Designing a nanobody against a Bacillota multidrug transporter

This site poses a problem of mixed chemistry. Acidic and basic side chains lie close together in a loop, next to a helical surface bearing aliphatic and aromatic groups, and a binder has to accommodate both. The target is a multidrug transporter from Bacillota, possibly just one domain of it, and the binder is a nanobody of 115 residues.

Target sequence: MAEYEFKEKDWKLFRAKIGGWQEAYMEKLLEEYKEILSEDIPASKRFWKLEKKIREDQKNPGVLIDDMRRSTMLVNLYSLIGWQVISLEDLSDFSEDLQKKVAWFTGR

Starting nanobody: QVQLQESGGGLVQAGGSLRLSCAVSGITVDSYTMYWYRQAPGKQRELVAIITRGGMTLYADSAKGRFTISRDNTKNTVYLQMDNLKPEDTAVYYCNAYVRDVEYWGQGTQVTVSS

Folding the sequences together gives this model.
Amino acid sequence: MAEYEFKEKDWKLFRAKIGGWQEAYMEKLLEEYKEILSEDIPASKRFWKLEKKIREDQKNPGVLIDDMRRSTMLVNLYSLIGWQVISLEDLSDFSEDLQKKVAWFTGR
Amino acid sequence: QVQLQESGGGLVQAGGSLRLSCAVSGITVDSYTMYWYRQAPGKQRELVAIITRGGMTLYADSAKGRFTISRDNTKNTVYLQMDNLKPEDTAVYYCNAYVRDVEYWGQGTQVTVSS
Repeated sequence: MAEYEFKEKDWKLFRAKIGGWQEAYMEKLLEEYKEILSEDIPASKRFWKLEKKIREDQKNPGVLIDDMRRSTMLVNLYSLIGWQVISLEDLSDFSEDLQKKVAWFTGR
Repeated sequence: QVQLQESGGGLVQAGGSLRLSCAVSGITVDSYTMYWYRQAPGKQRELVAIITRGGMTLYADSAKGRFTISRDNTKNTVYLQMDNLKPEDTAVYYCNAYVRDVEYWGQGTQVTVSS
């Protein structure tokens, strides 16, 4: 974190992209929910399994980010990659310094 | 009303360990990203560790490999385990959260590492 110099253009780009990333990710979650609803188990078990799944998914940054500030952009990008909402390729339009810092946090 | 209260600081010899606690009220610790910061005399406050609402952790370079952030949802408490402490770790340590556009800070707990 101390090695990355914040750039306003990276922040503006993050704000521009996050909505689309979350929409695409939630489309994938909706397919998972359809699979739960199609299971050959009693209706009550399907209902409560779905309820639990949705509750757990709200902790995913592809669904909800609780702290959306300039100072938290790197941690949010790292979290989005860790939850497989996005990949490092999705950061190709960001500054090279940002791409390197995020790649460093992923440990790859 | 959100309140953060740190404890567990003290004097420790270099190479020793301390566990800091941040007791949280007014929110549940797994609903918001939680932060540890520190401030040494004459220096700017610096980020030490982060735990996201989903449980992912991130560390400043100076803390990586030696410090561990964690939480206990049943006690509504965030921890910072500090191992292999160095004189350079001497600082006031602060717990921090950003809740509905308001920044909350604890009072801080002093950690002093002697050589």

All structures and outcomes here are model predictions, so experiments might show something different. Residues are numbered sequentially along each chain, without an antibody numbering scheme. Each variant is made from, and compared with, the working design, meaning the best one so far.

1. Would R53K be predicted to disrupt binding to the target? Yes, severely. The binder's Arg53, in CDR2, hydrogen-bonds to the backbone of target Gln58 and rests against Leu64 and Asp66. With lysine, the model cannot place the binder reliably. The positive charge is conserved, so arginine's reach and flat guanidinium group probably matter.

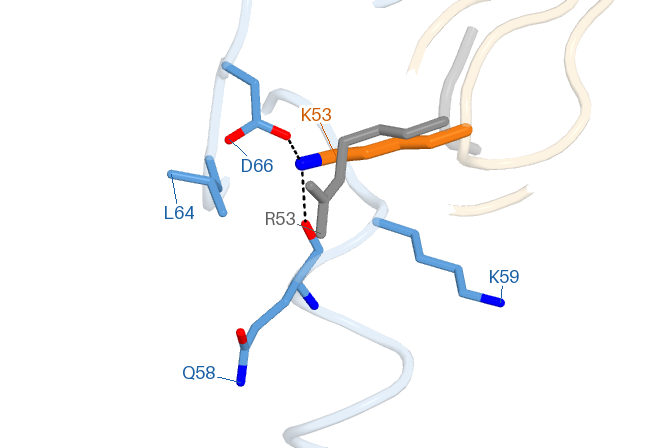
R53K beside Gln58, Lys59, Leu64 and Asp66, with the old side chain gray, the new one orange and target residues blue. Only one of the repeated predictions is pictured each time, with dashes for its possible hydrogen bonds; the description keeps to bonds found in a majority of the models.

2. Briefly, what does Y35K do to predicted binding? It improves it. The binder's Tyr35, in CDR1, hydrogen-bonds to Asp67 in the target's loop, and lysine turns that contact into a salt bridge. The charge pairing apparently outweighs the cost of approaching the target's positive Arg69. In CDR2, binder Thr52 gains packing on target Val75, and binder Met56 exchanges target Gly82 for Phe105. Y35K joins the working design.

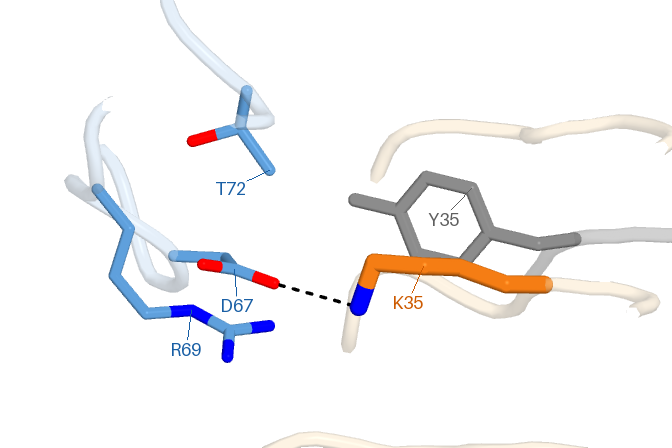
Y35K with target Asp67, Arg69 and Thr72.

3. Does T52S/G54L show enhanced predicted affinity over the working design? No, it is greatly diminished. Both mutations lie in CDR2. Serine lacks threonine's methyl group and gives up the packing on target Val75, while leucine presses on target Lys59 and Trp83, which glycine only grazes. The binder's Arg53 even gains a salt bridge to target Asp66. Lost packing or crowding at position 54 could be responsible, but the paired mutations leave this open.

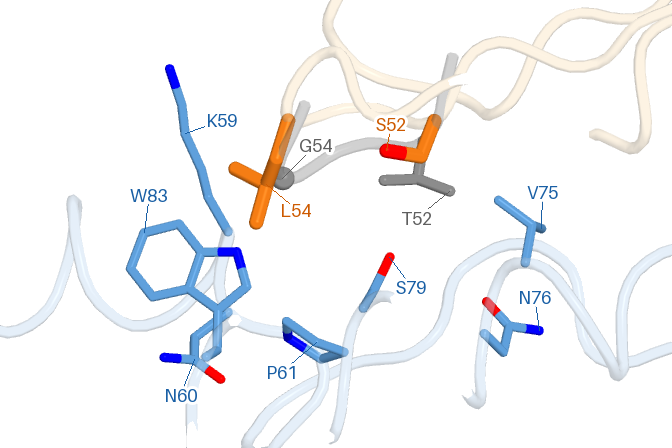
T52S/G54L among target residues including Lys59, Val75, Ser79 and Trp83.

4. Is S31M/K35R expected to be a better binder than the working design? No, it is a poorer one. In CDR1, methionine at 31 stays as peripheral as serine, and arginine at 35 keeps both the salt bridge to target Asp67 and the proximity to Arg69. The binder's Asp30 loses a backbone hydrogen bond to target Lys59, but the contacts offer no clear explanation, and neither mutation can be singled out.

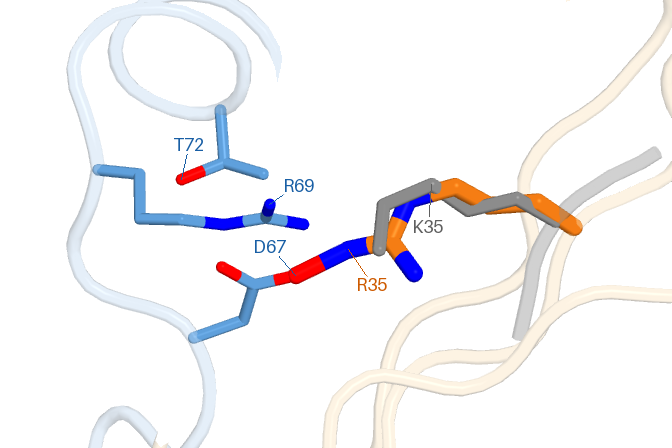
K35R with target Asp67, Arg69 and Thr72.

5. Compared with the working design, does G54P have improved predicted binding? No, it declines sharply. Proline packs against target Pro61 and Trp83, where the binder's glycine makes little contact, and the backbone hydrogen bond from binder Asp30 to target Lys59 disappears. CDR2 may need glycine's small size or backbone freedom here more than it needs extra contact.

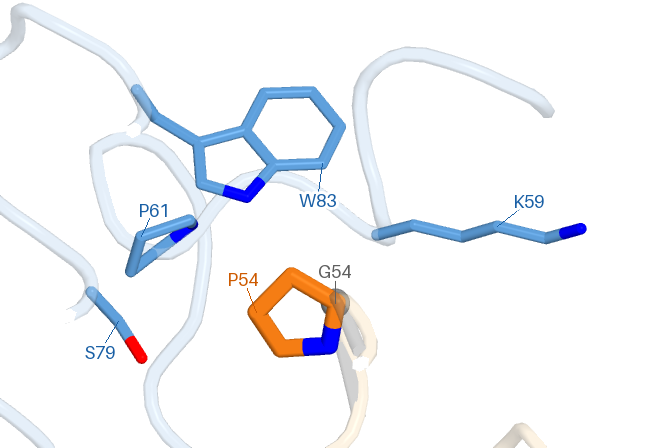
G54P with target Lys59, Pro61, Ser79 and Trp83.

6. Does the model give a gain, a loss or no change for S31E/T52W? A gain. Threonine at 52 packs only on target Val75, whereas tryptophan's broad ring covers Val75, Tyr78 and Ser79 along the helix. The binder's Met56 shifts from target Phe105 to Gly82 and Trp83, and the backbone of binder Tyr59 hydrogen-bonds to target Arg108.

Glutamate at 31 makes no lasting contact, so tryptophan is the likelier contributor, although it is not tested alone. The Asp30 backbone bond is lost here too, suggesting that the binder can do without it. Both mutations join Y35K in the working design.

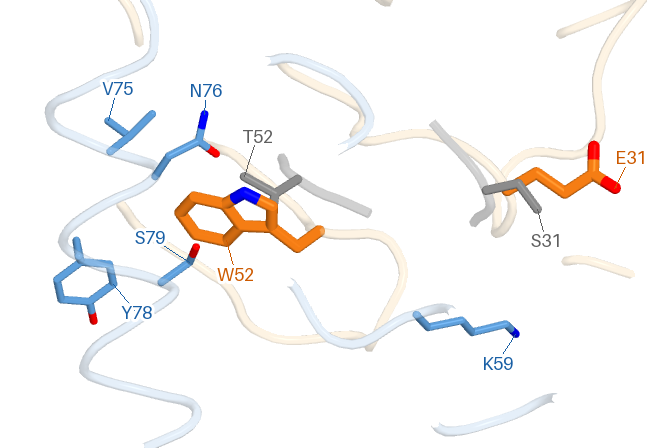
S31E/T52W with target Lys59, Val75, Asn76, Tyr78 and Ser79.

7. Would K35Y/W52T disrupt binding in the model? Yes, badly. The salt bridge to target Asp67 reverts to a hydrogen bond, and threonine only brushes the helix that tryptophan covers. Hydrogen bonds from binder Tyr59 and Asp61 to target Arg108 and Trp104, respectively, also go. This variant is the starting nanobody plus S31E, so the glutamate alone cannot sustain the gains.

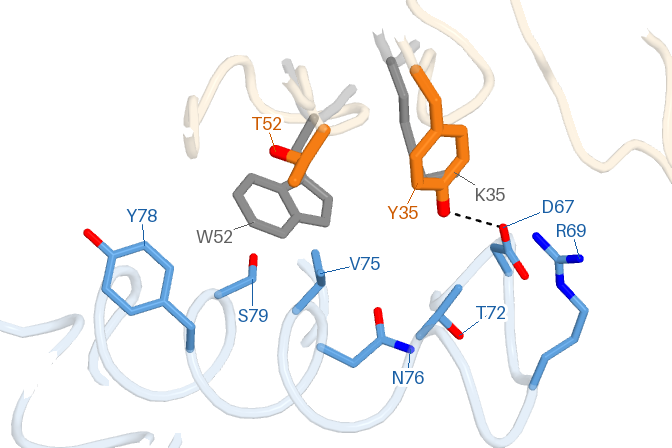
K35Y/W52T among target residues including Asp67, Arg69, Val75, Tyr78 and Ser79.

8. In short, how does T33Y affect predicted binding? It impairs it greatly. The binder's Thr33, in CDR1, hydrogen-bonds to target Asp66 through both backbone and side chain. Tyrosine leaves no dependable model of the complex. Its hydroxyl sits at the end of a large ring, which probably cannot fit where threonine's short side chain does.

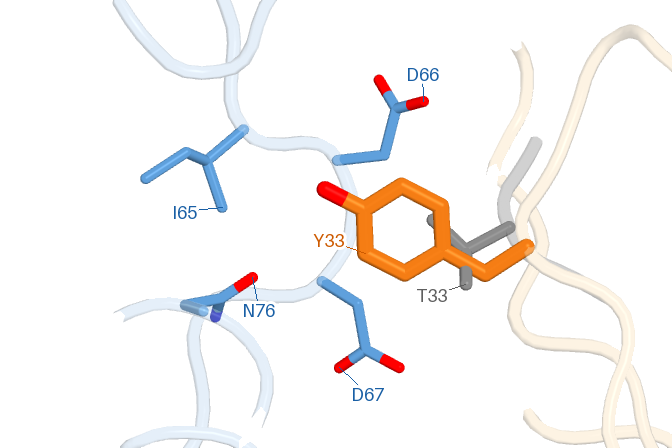
T33Y with target Ile65, Asp66, Asp67 and Asn76.

9. Does R53K, made on the present working design, show enhanced computed affinity? No, it is much diminished. The binder's Arg53 now lies against target Lys59 and Asp66 and still bonds to the Gln58 backbone. Lysine again yields no reliable placement, so the improvements elsewhere do not appear to make arginine dispensable.

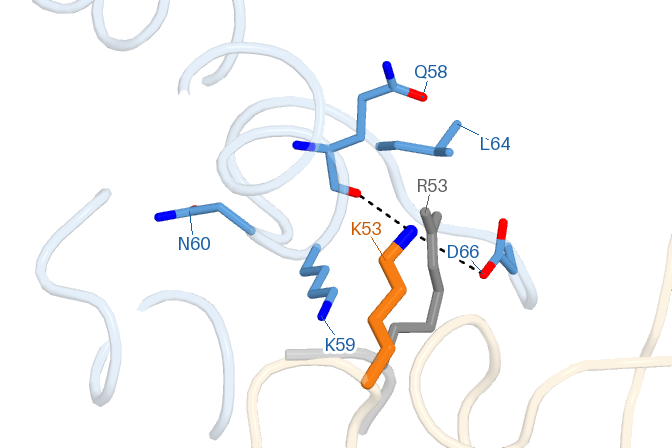
R53K with target Gln58, Lys59, Asn60, Leu64 and Asp66.

10. Is K35R/M56E predicted to be the better binder of the two, set against the working design? No, it is far poorer. The binder's Lys35 pairs with target Asp67, and its Met56 lies on Ser79, Gly82 and Trp83, but the variant has no convincing bound position. Arginine at 35 keeps the salt bridge in variant 4, so suspicion falls on glutamate, whose charge would be costly to bury against this uncharged patch. That remains an inference.

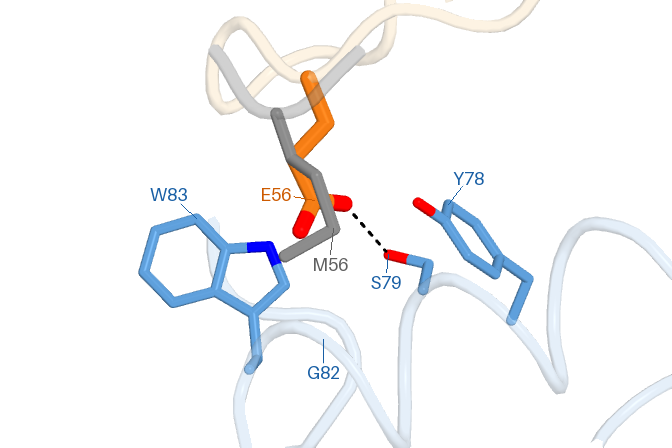
M56E with target Tyr78, Ser79, Gly82 and Trp83.

11. Relative to the working design, does Y32K/W52T have improved modelled binding? No, it declines. Position 32 in CDR1 only skims target Asp66, whether it holds tyrosine or lysine. Threonine at 52 keeps target Val75 but gives up Tyr78 and Ser79, and the binder's Met56 moves from target Gly82 and Trp83 to Tyr78 and Phe105. Reduced coverage of the helix is a plausible cause, though Y32K may contribute.

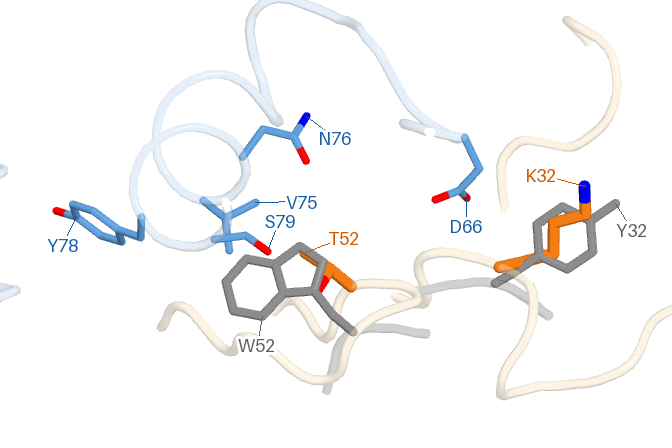
Y32K/W52T with target Asp66, Val75, Asn76, Tyr78 and Ser79.

12. Is a gain, a loss or no change predicted from R53Q? A large loss. Glutamine can donate hydrogen bonds, but it is shorter than arginine and uncharged, and the model finds no secure arrangement for it. Polarity alone seems insufficient to replace the binder's link to the backbone of target Gln58.

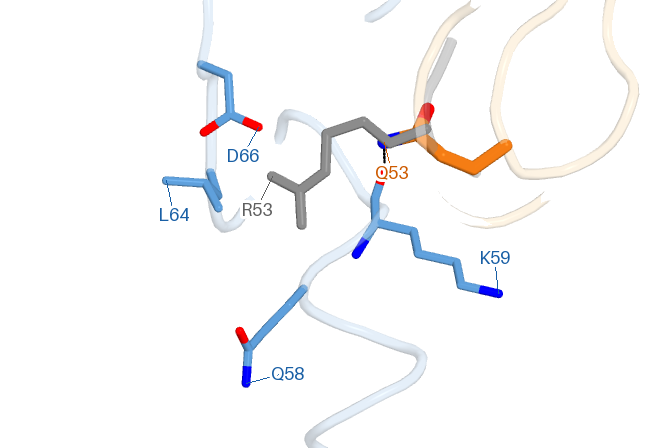
R53Q with target Gln58, Lys59, Leu64 and Asp66.

13. Would I50F/R53Y be expected to disrupt binding? Yes, severely. The binder's Ile50, in CDR2, packs on target Val75, while its Arg53 bonds to the Gln58 backbone. With aromatic rings at both positions, the complex becomes too uncertain to interpret. Losing arginine could suffice, given the other replacements at 53, so little can be concluded about phenylalanine at 50.

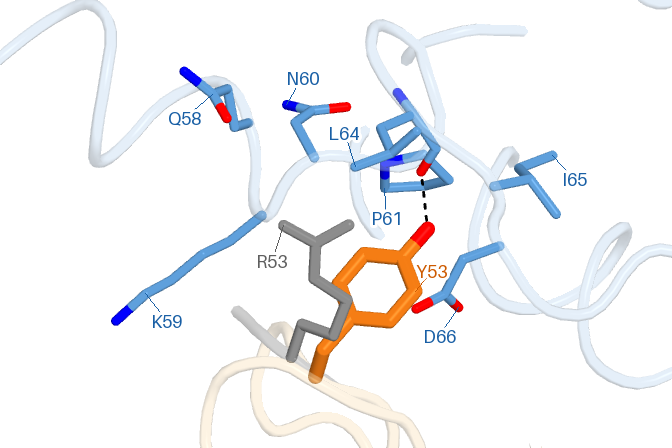
R53Y among target residues including Gln58, Lys59, Leu64 and Asp66.

14. Briefly, what do the predictions say of T33D/T57K? Binding is greatly impaired. Aspartate at 33 loses threonine's hydrogen bonds to target Asp66 and holds no steady contact, plausibly because the two carboxylates repel. Position 57 in CDR2 stays marginal to target Tyr78 with either side chain. The binder also loses Asp30's salt bridge to target Lys59 and Ile50's packing on Val75. The contacts point toward T33D without isolating it.

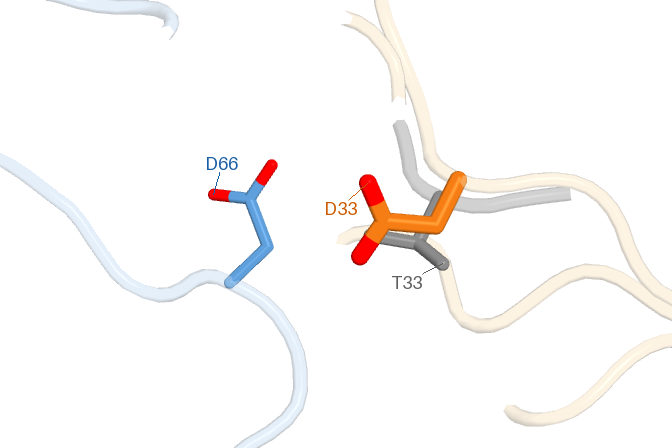
T33D beside target Asp66.

15. Does R53Y/L58M show enhanced predicted affinity over the working design? No, it is sharply diminished. Along with Arg53, this replaces the binder's Leu58, which nestles against target Val75, Tyr78 and Phe105. No trustworthy complex emerges. Methionine is still nonpolar, and its effect cannot be separated from the loss of arginine.

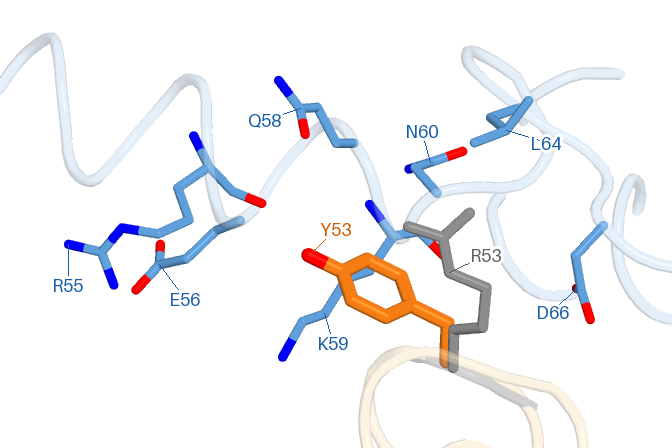
R53Y, laid onto the earlier design's pose, among target residues including Gln58, Lys59, Leu64 and Asp66.

16. Is R53E modelled as a better binder than the working design? No, it is a far poorer one. The binder can no longer be positioned with confidence. Glutamate cannot donate arginine's hydrogen bond to the backbone of target Gln58, and it would bring negative charge near Asp66. Any attraction to target Lys59 seems not to compensate.

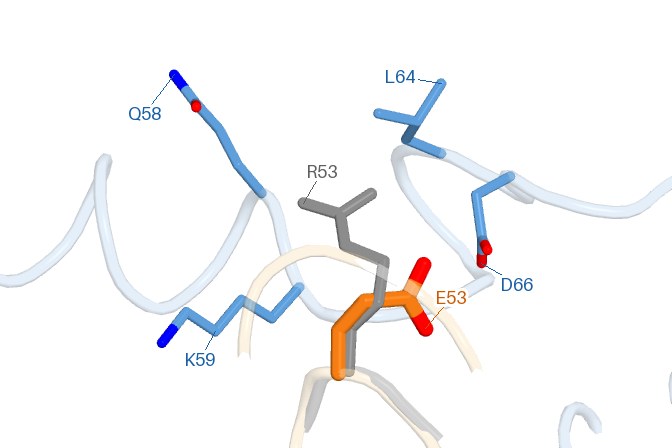
R53E, laid onto the earlier design's pose, with target Gln58, Lys59, Leu64 and Asp66.

17. Compared with the working design, does Y98F improve predicted binding? No, the two are on a par. The binder's Tyr98, in CDR3, packs against target Asp67 and Arg69, and phenylalanine does the same. The ring appears to supply the contact, with little help from the hydroxyl. The working design keeps tyrosine.

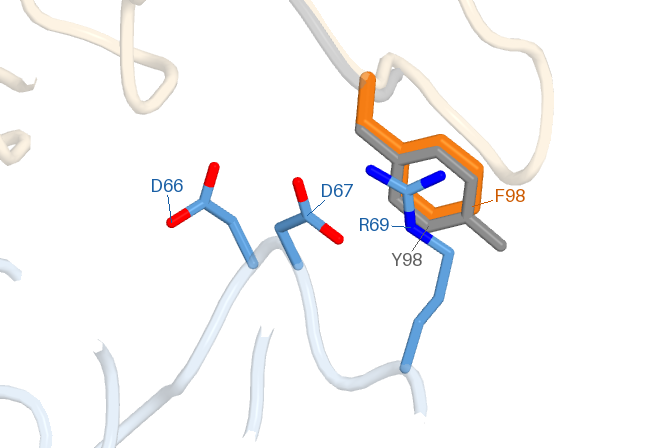
Y98F with target Asp66, Asp67 and Arg69.

18. Does G54P bring a computed gain, loss or no change to the present working design? A large loss. The binder's Gly54 scarcely meets target Lys59 and Trp83, yet with proline the model now fails to settle on a complex. As in variant 5, a rigid residue may distort CDR2 right beside Arg53.

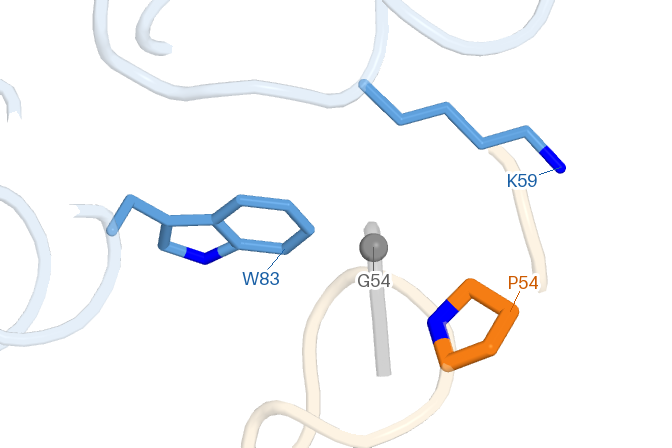
G54P, laid onto the earlier design's pose, with target Lys59 and Trp83.

19. Would L58I be predicted to disrupt binding? Yes, greatly. Isoleucine keeps leucine's contacts with target Tyr78 and Phe105 but loses Val75. The binder's Trp52 also comes off target Tyr78, and its Tyr59 and Asp61 lose their hydrogen bonds to target Arg108 and Trp104. The side chains are isomers, so moving the branch closer to the backbone probably upsets a close fit shared with neighboring residues.

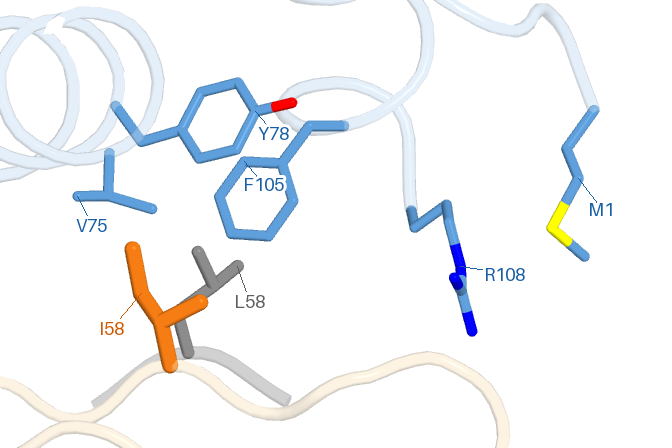
L58I with target Met1, Val75, Tyr78, Phe105 and Arg108.

The best design overall is variant 6, which carries S31E/Y35K/T52W. It is predicted to bind far better than the starting nanobody, and its interface is modelled with confidence.

Final nanobody: QVQLQESGGGLVQAGGSLRLSCAVSGITVDEYTMKWYRQAPGKQRELVAIIWRGGMTLYADSAKGRFTISRDNTKNTVYLQMDNLKPEDTAVYYCNAYVRDVEYWGQGTQVTVSS

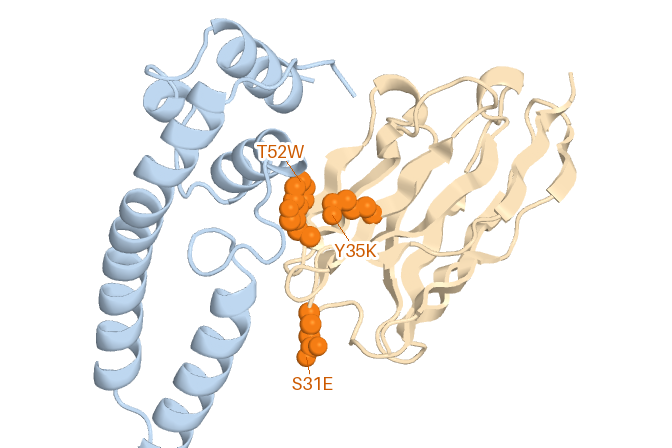
The whole final complex, with the target pale blue, the binder pale orange and side chains that differ from the start as orange spheres.

Along the target's charged loop and the adjoining helix, the predictions favor arginine at binder position 53 for the Gln58 backbone, threonine at 33 for Asp66 and lysine at 35 for Asp67. Either tyrosine or phenylalanine serves at 98. Salt bridges from binder Asp30, Asp61 and Glu103 to target Lys59, Arg108 and Arg69, respectively, complete the modelled interface, though none of these positions is mutated.

On the helical face from target Val75 to Trp83, the predictions favor well-fitted, largely nonpolar side chains on the binder: tryptophan at 52 and leucine at 58, with Ile50 and Met56 retained and glycine at 54. They argue against replacing Arg53, putting bulk or negative charge at 33, or using proline at 54, and more tentatively against a small residue at 52 or an acid at 56. Even conservative swaps such as R53K and L58I are predicted to be costly, which suggests that this target reads shape as closely as charge.